A nanobody against a Cytophagales DUF2158 protein

A phenylalanine sits in a loop of the DUF2158 domain-containing protein from Cytophagales, beside strands that mix oily, polar and charged side chains. This protein, or possibly one domain of it, is the target of a nanobody. All structures and changes in binding described here are a model's predictions, not observations.

Target sequence: MTTETLFREGDEVVVKSARNPIPMIVRQVYLNQPNNSVKYKCSWQLFDGRISNTIYDHADLEFVIPSNQG

Starting nanobody: EVQLVESGGGLVQPGGSLRLSCAASGRTDNIRYMGWYRQAPGKGRELVAGIHVYTNYTGYADSVKGRFTISRDNAKNTLYLQMNSLRPEDTAVYYCAFPESIGGFYISEEYRYWGQGTLVTVSS

Modelled complex:
């Protein structure tokens, strides 16, 4: 049995292949979508302090390169 | 704990340039955001420029776009702010800091680990 790793609330992600990737935080995971797709509400803080939110498909996201943990 | 050493401030005439440096040492392995902040006399502290360590995403306050450039030297854990075309309204104490705000550059008031600050005075 194979399970796919989902992003979880609190994960730091970027849009795949973005030229200037904006780091975002996963705020909500939406399950039970048609065709078993998974969507994520992601947020980041704009430089002026505003919070922006966008919903992304699982396939569009990847972890911020996580291995630069100290 | 992160230790910050700031330098590069001084007195400069309008239109001049300065380069600020911030050397970071200590426990830098958990730092995701680094920023330059400034506080003019009698005013609140404002974010001037910031950079995300892993993605190099950068941002600038509208008041400094096109004039200031943030950068870092990954090998030396050093943050820079190149300030060009300086104006009297840029006069302030400039601080480097590592934000604790999740997903952004803003710092909770409860978690302040600032450098000592470096004074920039732009005066005719």
């Amino acid at each position: 049995m194979t399970t796919e790793t989902l992003f979880r609330e609190g994960d730091e992600v970027v849009v795949k292949s973005a030229r200037n990737p904006i780091p975002m935080i996963v705020r909500q995971v939406y399950l039970n979508q048609p065709n078993n797709s998974v969507k994520y509400k992601c947020s980041w803080q704009l430089f002026d302090g505003r919070i922006s939110n966008t919903i992304y498909d699982h396939a569009d996201l990847e972890f911020v390169i996580p291995s630069n943990q100290g | 704990e992160v230790q910050l050493v700031e330098s590069g401030g001084g007195l400069v005439q309008p239109g001049g340039s300065l380069r600020l440096s911030c050397a970071a040492s200590g426990r830098t392995d958990n730092i995701r955001y680094m920023g330059w902040y400034r506080q003019a006399p009698g005013k609140g502290r404002e974010l001037v420029a910031g950079i995300h360590v892993y993605t190099n995403y950068t941002g600038y306050a509208d008041s400094v776009k096109g004039r200031f450039t943030i950068s870092r030297d990954n090998a030396k854990n050093t943050l820079y702010l190149q300030m060009n075309s300086l104006r009297p309204e840029d006069t302030a104490v400039y601080y480097c800091a590592f934000p604790e705000s999740i997903g952004g550059f803003y710092i909770s008031e409860e978690y302040r680990y600032w450098g000592q600050g470096t004074l920039v005075t732009v005066s005719s």

Numbering runs sequentially along each chain, without antibody conventions. Mutations are always in the nanobody, and each trial is compared with the parent, the best design so far. The first parent has no reliable placement on the target.

Trial 1, Y57->I + I102->G + Y106->L, comes out behind in the prediction. It removes aromatic rings from CDR2 and CDR3, plus a branched CDR3 side chain. Neither design docks convincingly, so contacts cannot explain the result.

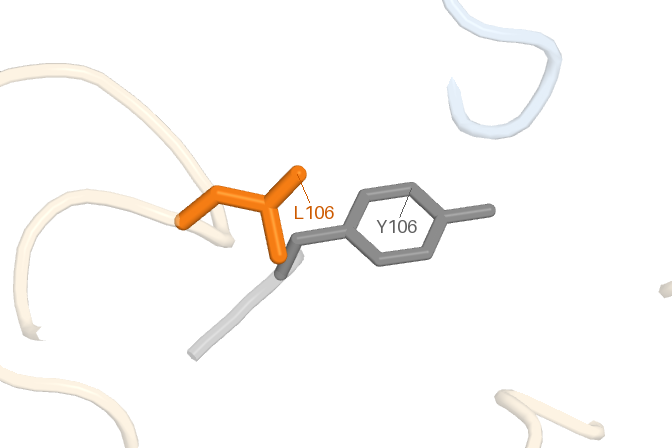
Y106->L, with the parent overlaid on the new pose and no target residue in range; close-ups show old side chains gray, new ones orange and target residues blue. Only one of the repeated predictions is pictured each time, with dashes for its possible hydrogen bonds; the description keeps to bonds found in a majority of the models.

In trial 2, T55->K + G59->D + F105->W is predicted to diminish binding. CDR2 gains two charges and CDR3 a larger ring, but the placement stays uncertain.

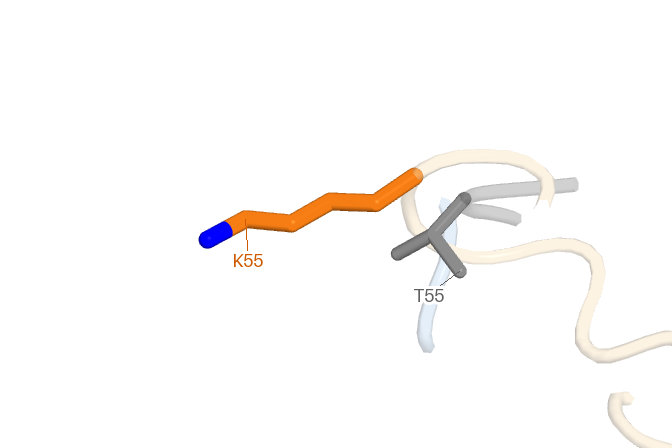
T55->K, with the parent overlaid and no target residue near enough to draw.

Trial 3, T55->H + I102->Y + F105->T, is less likely to bind, by the model. Rings enter at 55 and 102 while one leaves 105, again without a dependable pose to interpret.

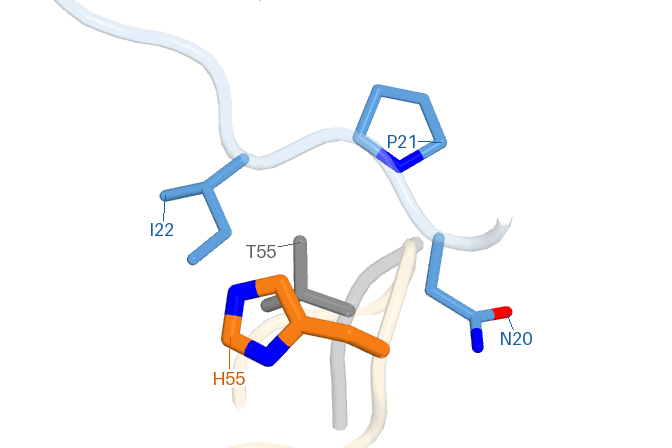
T55->H, with the parent overlaid, near target N20, P21 and I22.

Trial 4 combines D29->W + S101->R + Y106->F and is predicted to be damaging. CDR1 trades an acid for a bulky ring, and CDR3 gains a positive charge and loses a hydroxyl. No firm interface emerges.

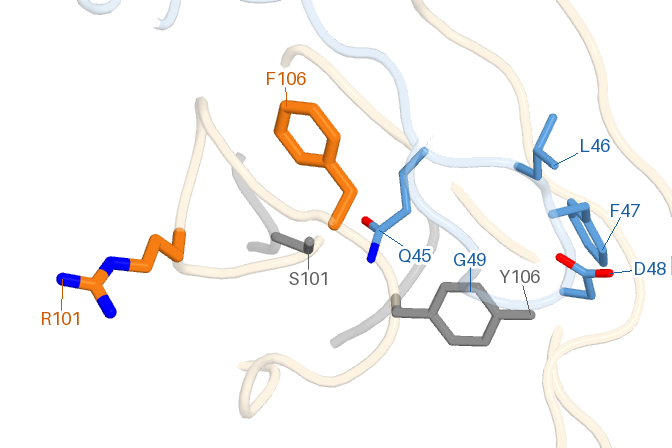
Y106->F and S101->R beside target residues Q45 to G49.

With Y54->N + G59->P + G103->S, trial 5 comes out behind in the prediction. It removes a CDR2 ring and two flexible glycines, and the pose remains unresolved.

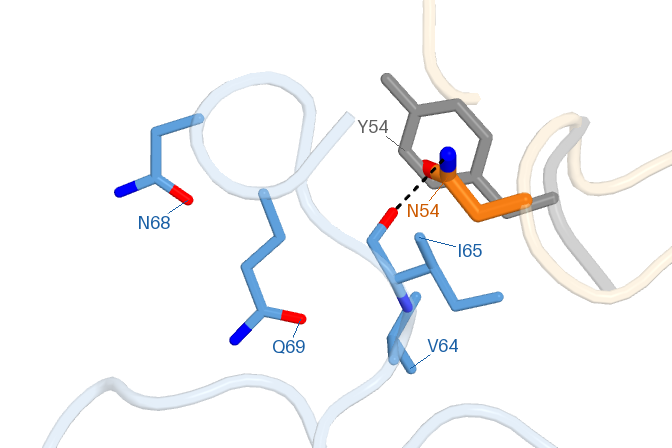
Y54->N near target V64, I65, N68 and Q69.

Trial 6, T55->V + G103->T + I107->T, is predicted to boost binding and becomes the parent. The nanobody now has a definite placement. In CDR2, V55 rests against target P21, P23 and V64. Valine has threonine's shape with a methyl in place of the hydroxyl, which plausibly suits this nonpolar patch. In CDR3, T103 grazes target I25, R27 and Q45, while T107 makes no lasting contact. The three mutations arrive together, so none can take sole credit.

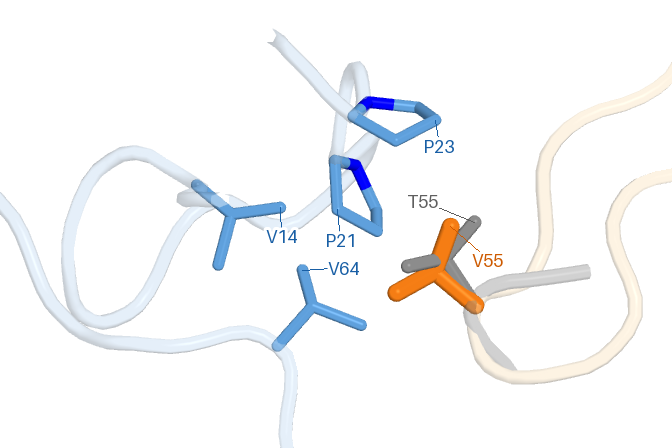
T55->V among target V14, P21, P23 and V64.

Trial 7, Y33->R + T58->Y + R112->L, comes out far ahead in the prediction and is carried forward. Y33 in CDR1 only brushes target E12 and P23, whereas R33 forms a salt bridge with E12 and a hydrogen bond to the P23 backbone. Arginine's charged tip carries several hydrogen-bond donors and can serve both partners, making it the likeliest source of the gain. Y58 comes lightly against target F47, and position 112 stays out of contact.

The surrounding interface also shifts. Nanobody H52, Y57 and T103 now press on target E12, F47 and G10, respectively. Nanobody R32 and Y54 give up their packing on target E12 and V64, and F105 loses a backbone hydrogen bond to target Q45.

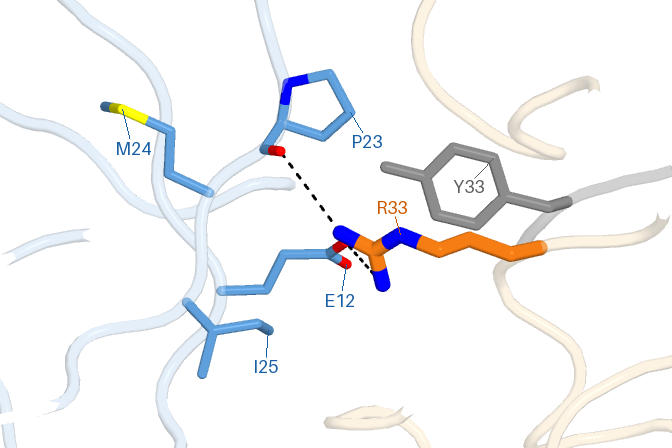
Y33->R with target E12, P23, M24 and I25.

In trial 8, N56->R + E109->L is predicted to be advantageous, and it becomes the parent. R56 in CDR2 skims target P21 just as the asparagine does, and CDR3 position 109 has no stable contact either way. The one addition is nanobody R32 settling against target P66. The more positive net charge might suit a site containing an acid, but the mutated residues' own contacts do not explain the gain.

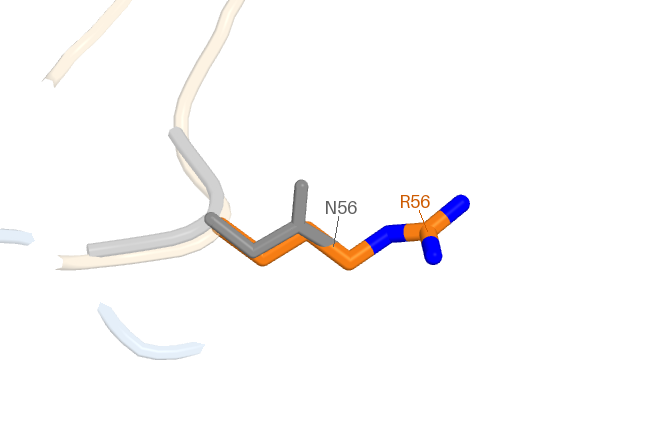
N56->R, with no target residue in drawing range.

Trial 9, R32->K + G59->R + F105->N, is far less likely to bind, by the model. In the parent, R32 pairs with target E12 and leans on P66, G59 grazes target F47, and F105 lies against target I25, S43, W44, Q45 and I51. The variant has no reliable pose. Lysine keeps the charge but lacks arginine's broad, flat tip, and asparagine cannot cover what a phenyl ring covers. Either loss, or crowding at 59, could be responsible.

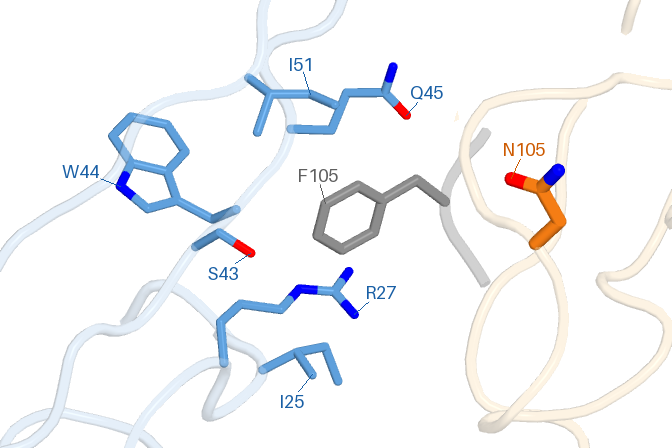
F105->N, overlaid on the parent's pose, with target I25, R27, S43, W44, Q45 and I51.

Trial 10, N30->R + S108->D + E110->D, is predicted to be tolerated, with about the same result, so the parent stays. These CDR1 and CDR3 positions have no lasting target contact before or after, which probably explains why their charges matter little.

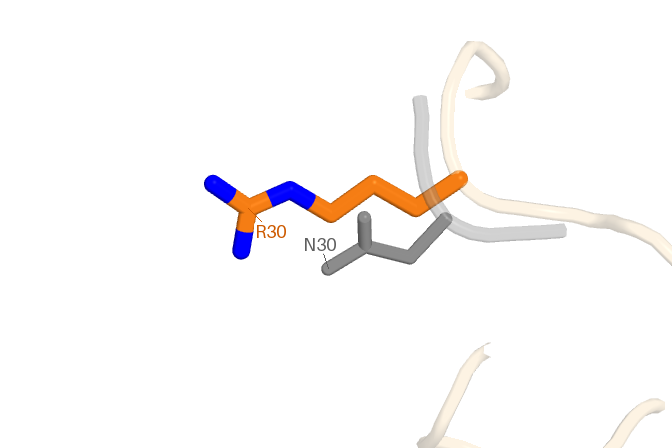
N30->R, with no target residue close by.

For trial 11, R32->L + Y54->F + F105->I is predicted to diminish binding sharply. The pose becomes uncertain. Leucine cannot reproduce the R32 salt bridge to target E12, and Y54, which packs on target P66, loses its hydroxyl. Isoleucine keeps position 105 oily but replaces a flat ring with a branched chain. Shape may matter there, though the accompanying mutations prevent a firm conclusion.

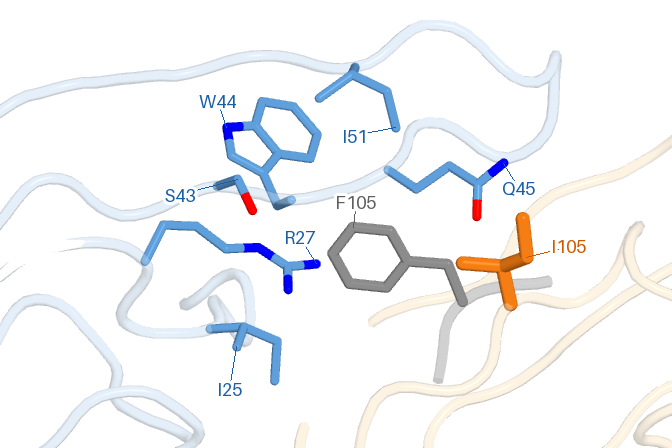
F105->I facing target I25, R27, S43, W44, Q45 and I51.

Trial 12, R32->P + R56->M, comes out far behind in the prediction. No dependable placement survives. R56 has only a glancing contact with target P21, so suspicion falls mainly on position 32, where proline removes the charge pairing with target E12 and constrains the CDR1 backbone.

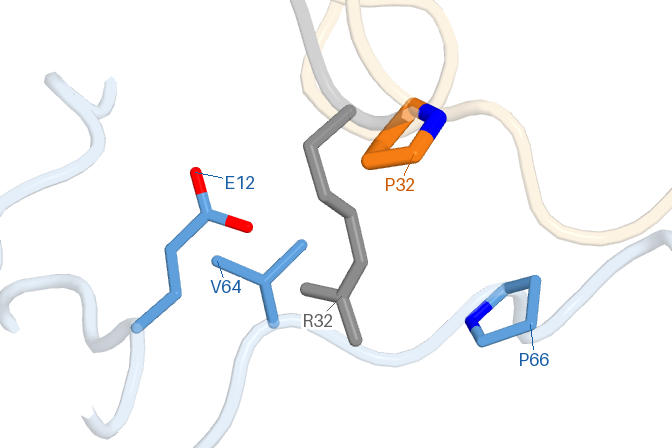
R32->P near target E12, V64 and P66.

In trial 13, R32->W + Y54->F + Y57->T is predicted to be severely damaging. The model again cannot settle on a pose. Tryptophan offers no charge to target E12, and position 54 again loses its hydroxyl. The parent's Y57 spans target I22, P23 and F47 and hydrogen-bonds to the Q45 backbone, a double role for which threonine is probably too short.

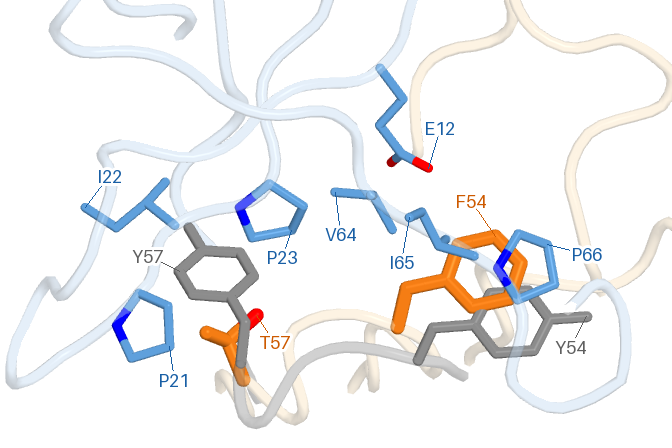
Y54->F and Y57->T, overlaid on the parent's pose, with target E12, P21 to P23 and V64 to P66.

Trial 14, G50->M + T103->Y + T107->N, is much less likely to bind, by the model. In the parent, G50 of CDR2 just reaches target F47, and T103 fits against target G10 and I25. T107 by now packs on target Q45 and hydrogen-bonds to it through both backbone and side chain. The variant lacks a trustworthy pose. Larger residues at 50 and 103 may crowd the interface, and asparagine may not match threonine's geometry.

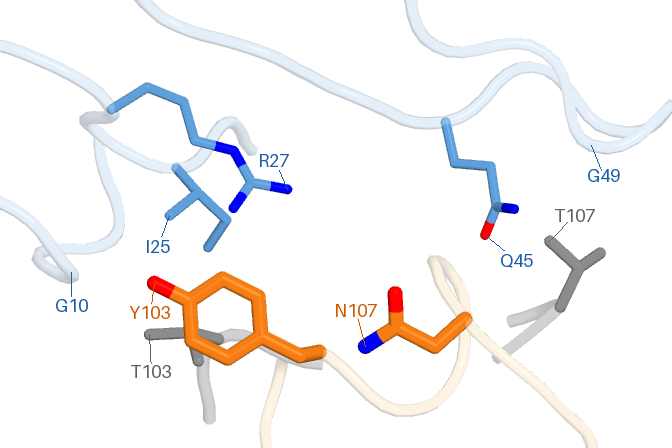
T103->Y and T107->N with target G10, I25, R27, Q45 and G49.

With D29->S + S108->D, trial 15 comes out about level in the prediction, and the parent is kept. Neither position engages the target consistently in either design. Nanobody R33 loses its hydrogen bond to the target P23 backbone, suggesting that this bond is dispensable while the salt bridge remains.

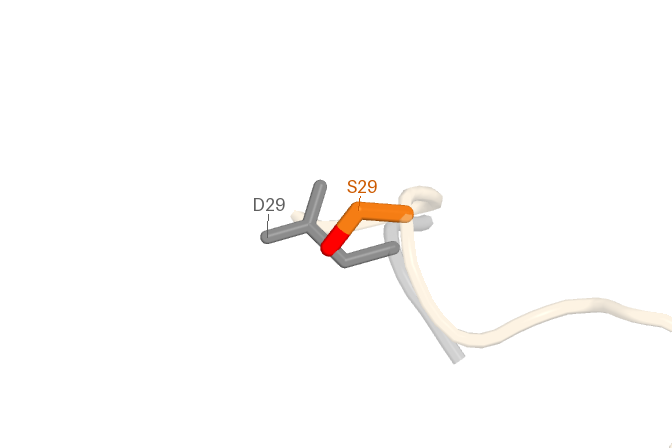
D29->S, with no target residue near enough to show.

Trial 16, V55->Q + F105->W, is predicted to diminish binding greatly. The parent's V55 nestles among target V14, P21, P23 and V64, where a longer, polar glutamine seems ill suited. Tryptophan keeps 105 aromatic but may be too large for the surface around target I25 and I51. The pose becomes unreliable, and the two effects cannot be separated.

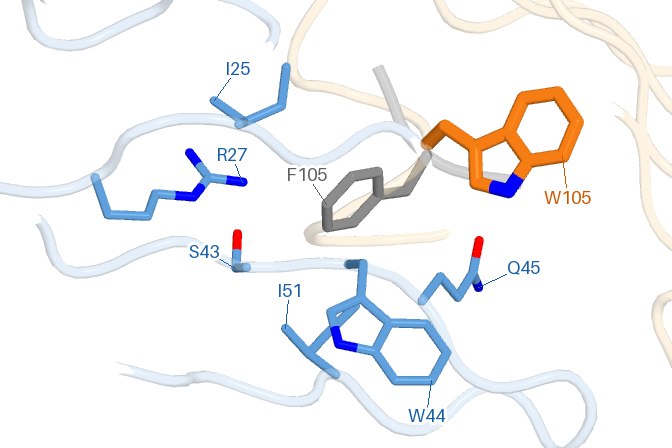
F105->W beside target I25, R27, S43, W44, Q45 and I51.

Trial 17, R33->Y + T107->F, comes out far behind in the prediction. The nanobody still docks, but the restored tyrosine merely brushes target E12 and P23, without the salt bridge or hydrogen bond. F107 loses all of threonine's contacts with target Q45. Nanobody R32, H52 and Y57 also stop packing on target P66, E12 and F47, respectively. F105 gains a backbone hydrogen bond to target Q45 and packing on F47, and Y106 bonds to the F47 backbone, but these apparently do not compensate. The reversal supports a role for R33 without isolating it.

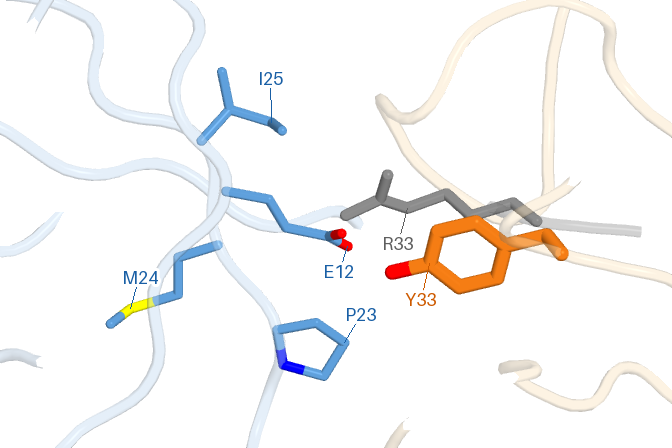
R33->Y with target E12, P23, M24 and I25.

The best design is that of trial 8, carrying Y33->R + T55->V + N56->R + T58->Y + G103->T + I107->T + E109->L + R112->L. It comes out far ahead of the start in the prediction, with moderate confidence in its interface.

Final nanobody: EVQLVESGGGLVQPGGSLRLSCAASGRTDNIRRMGWYRQAPGKGRELVAGIHVYVRYYGYADSVKGRFTISRDNAKNTLYLQMNSLRPEDTAVYYCAFPESITGFYTSLEYLYWGQGTLVTVSS

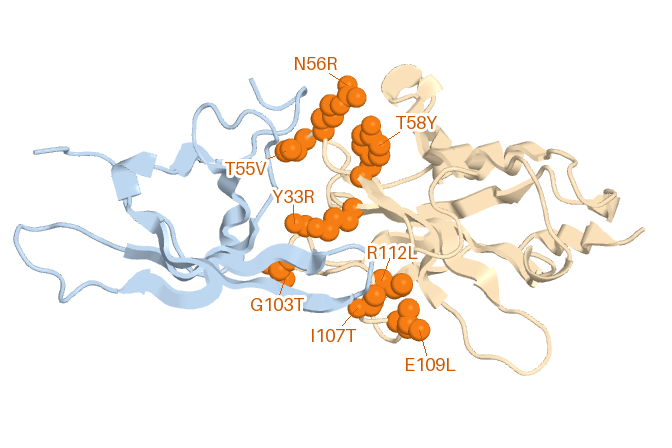
The final complex, with the target pale blue, the nanobody pale orange and side chains that differ from the start as orange spheres.

Against this target, the predictions favor arginines at nanobody positions 32 and 33 around target E12, with H52 adding a hydrogen bond to the same acid. They favor a compact nonpolar residue at 55 for the patch of target V14, P21, P23 and V64, with Y54 against target P66. Nanobody Y57, Y106 and framework L47 gather around target F47. In CDR3, the preference is for phenylalanine at 105 over target I25, W44 and I51, a small threonine at 103, and threonine at 107, which joins the Y106 backbone in bonding to target Q45.

With the caution that no mutation is tested alone, the predictions argue against replacing either arginine, shrinking Y57, exchanging F105, making 55 polar or adding bulk at 50, 103 and 107. Positions 29, 30, 108 and 110 appear to tolerate the changes tried.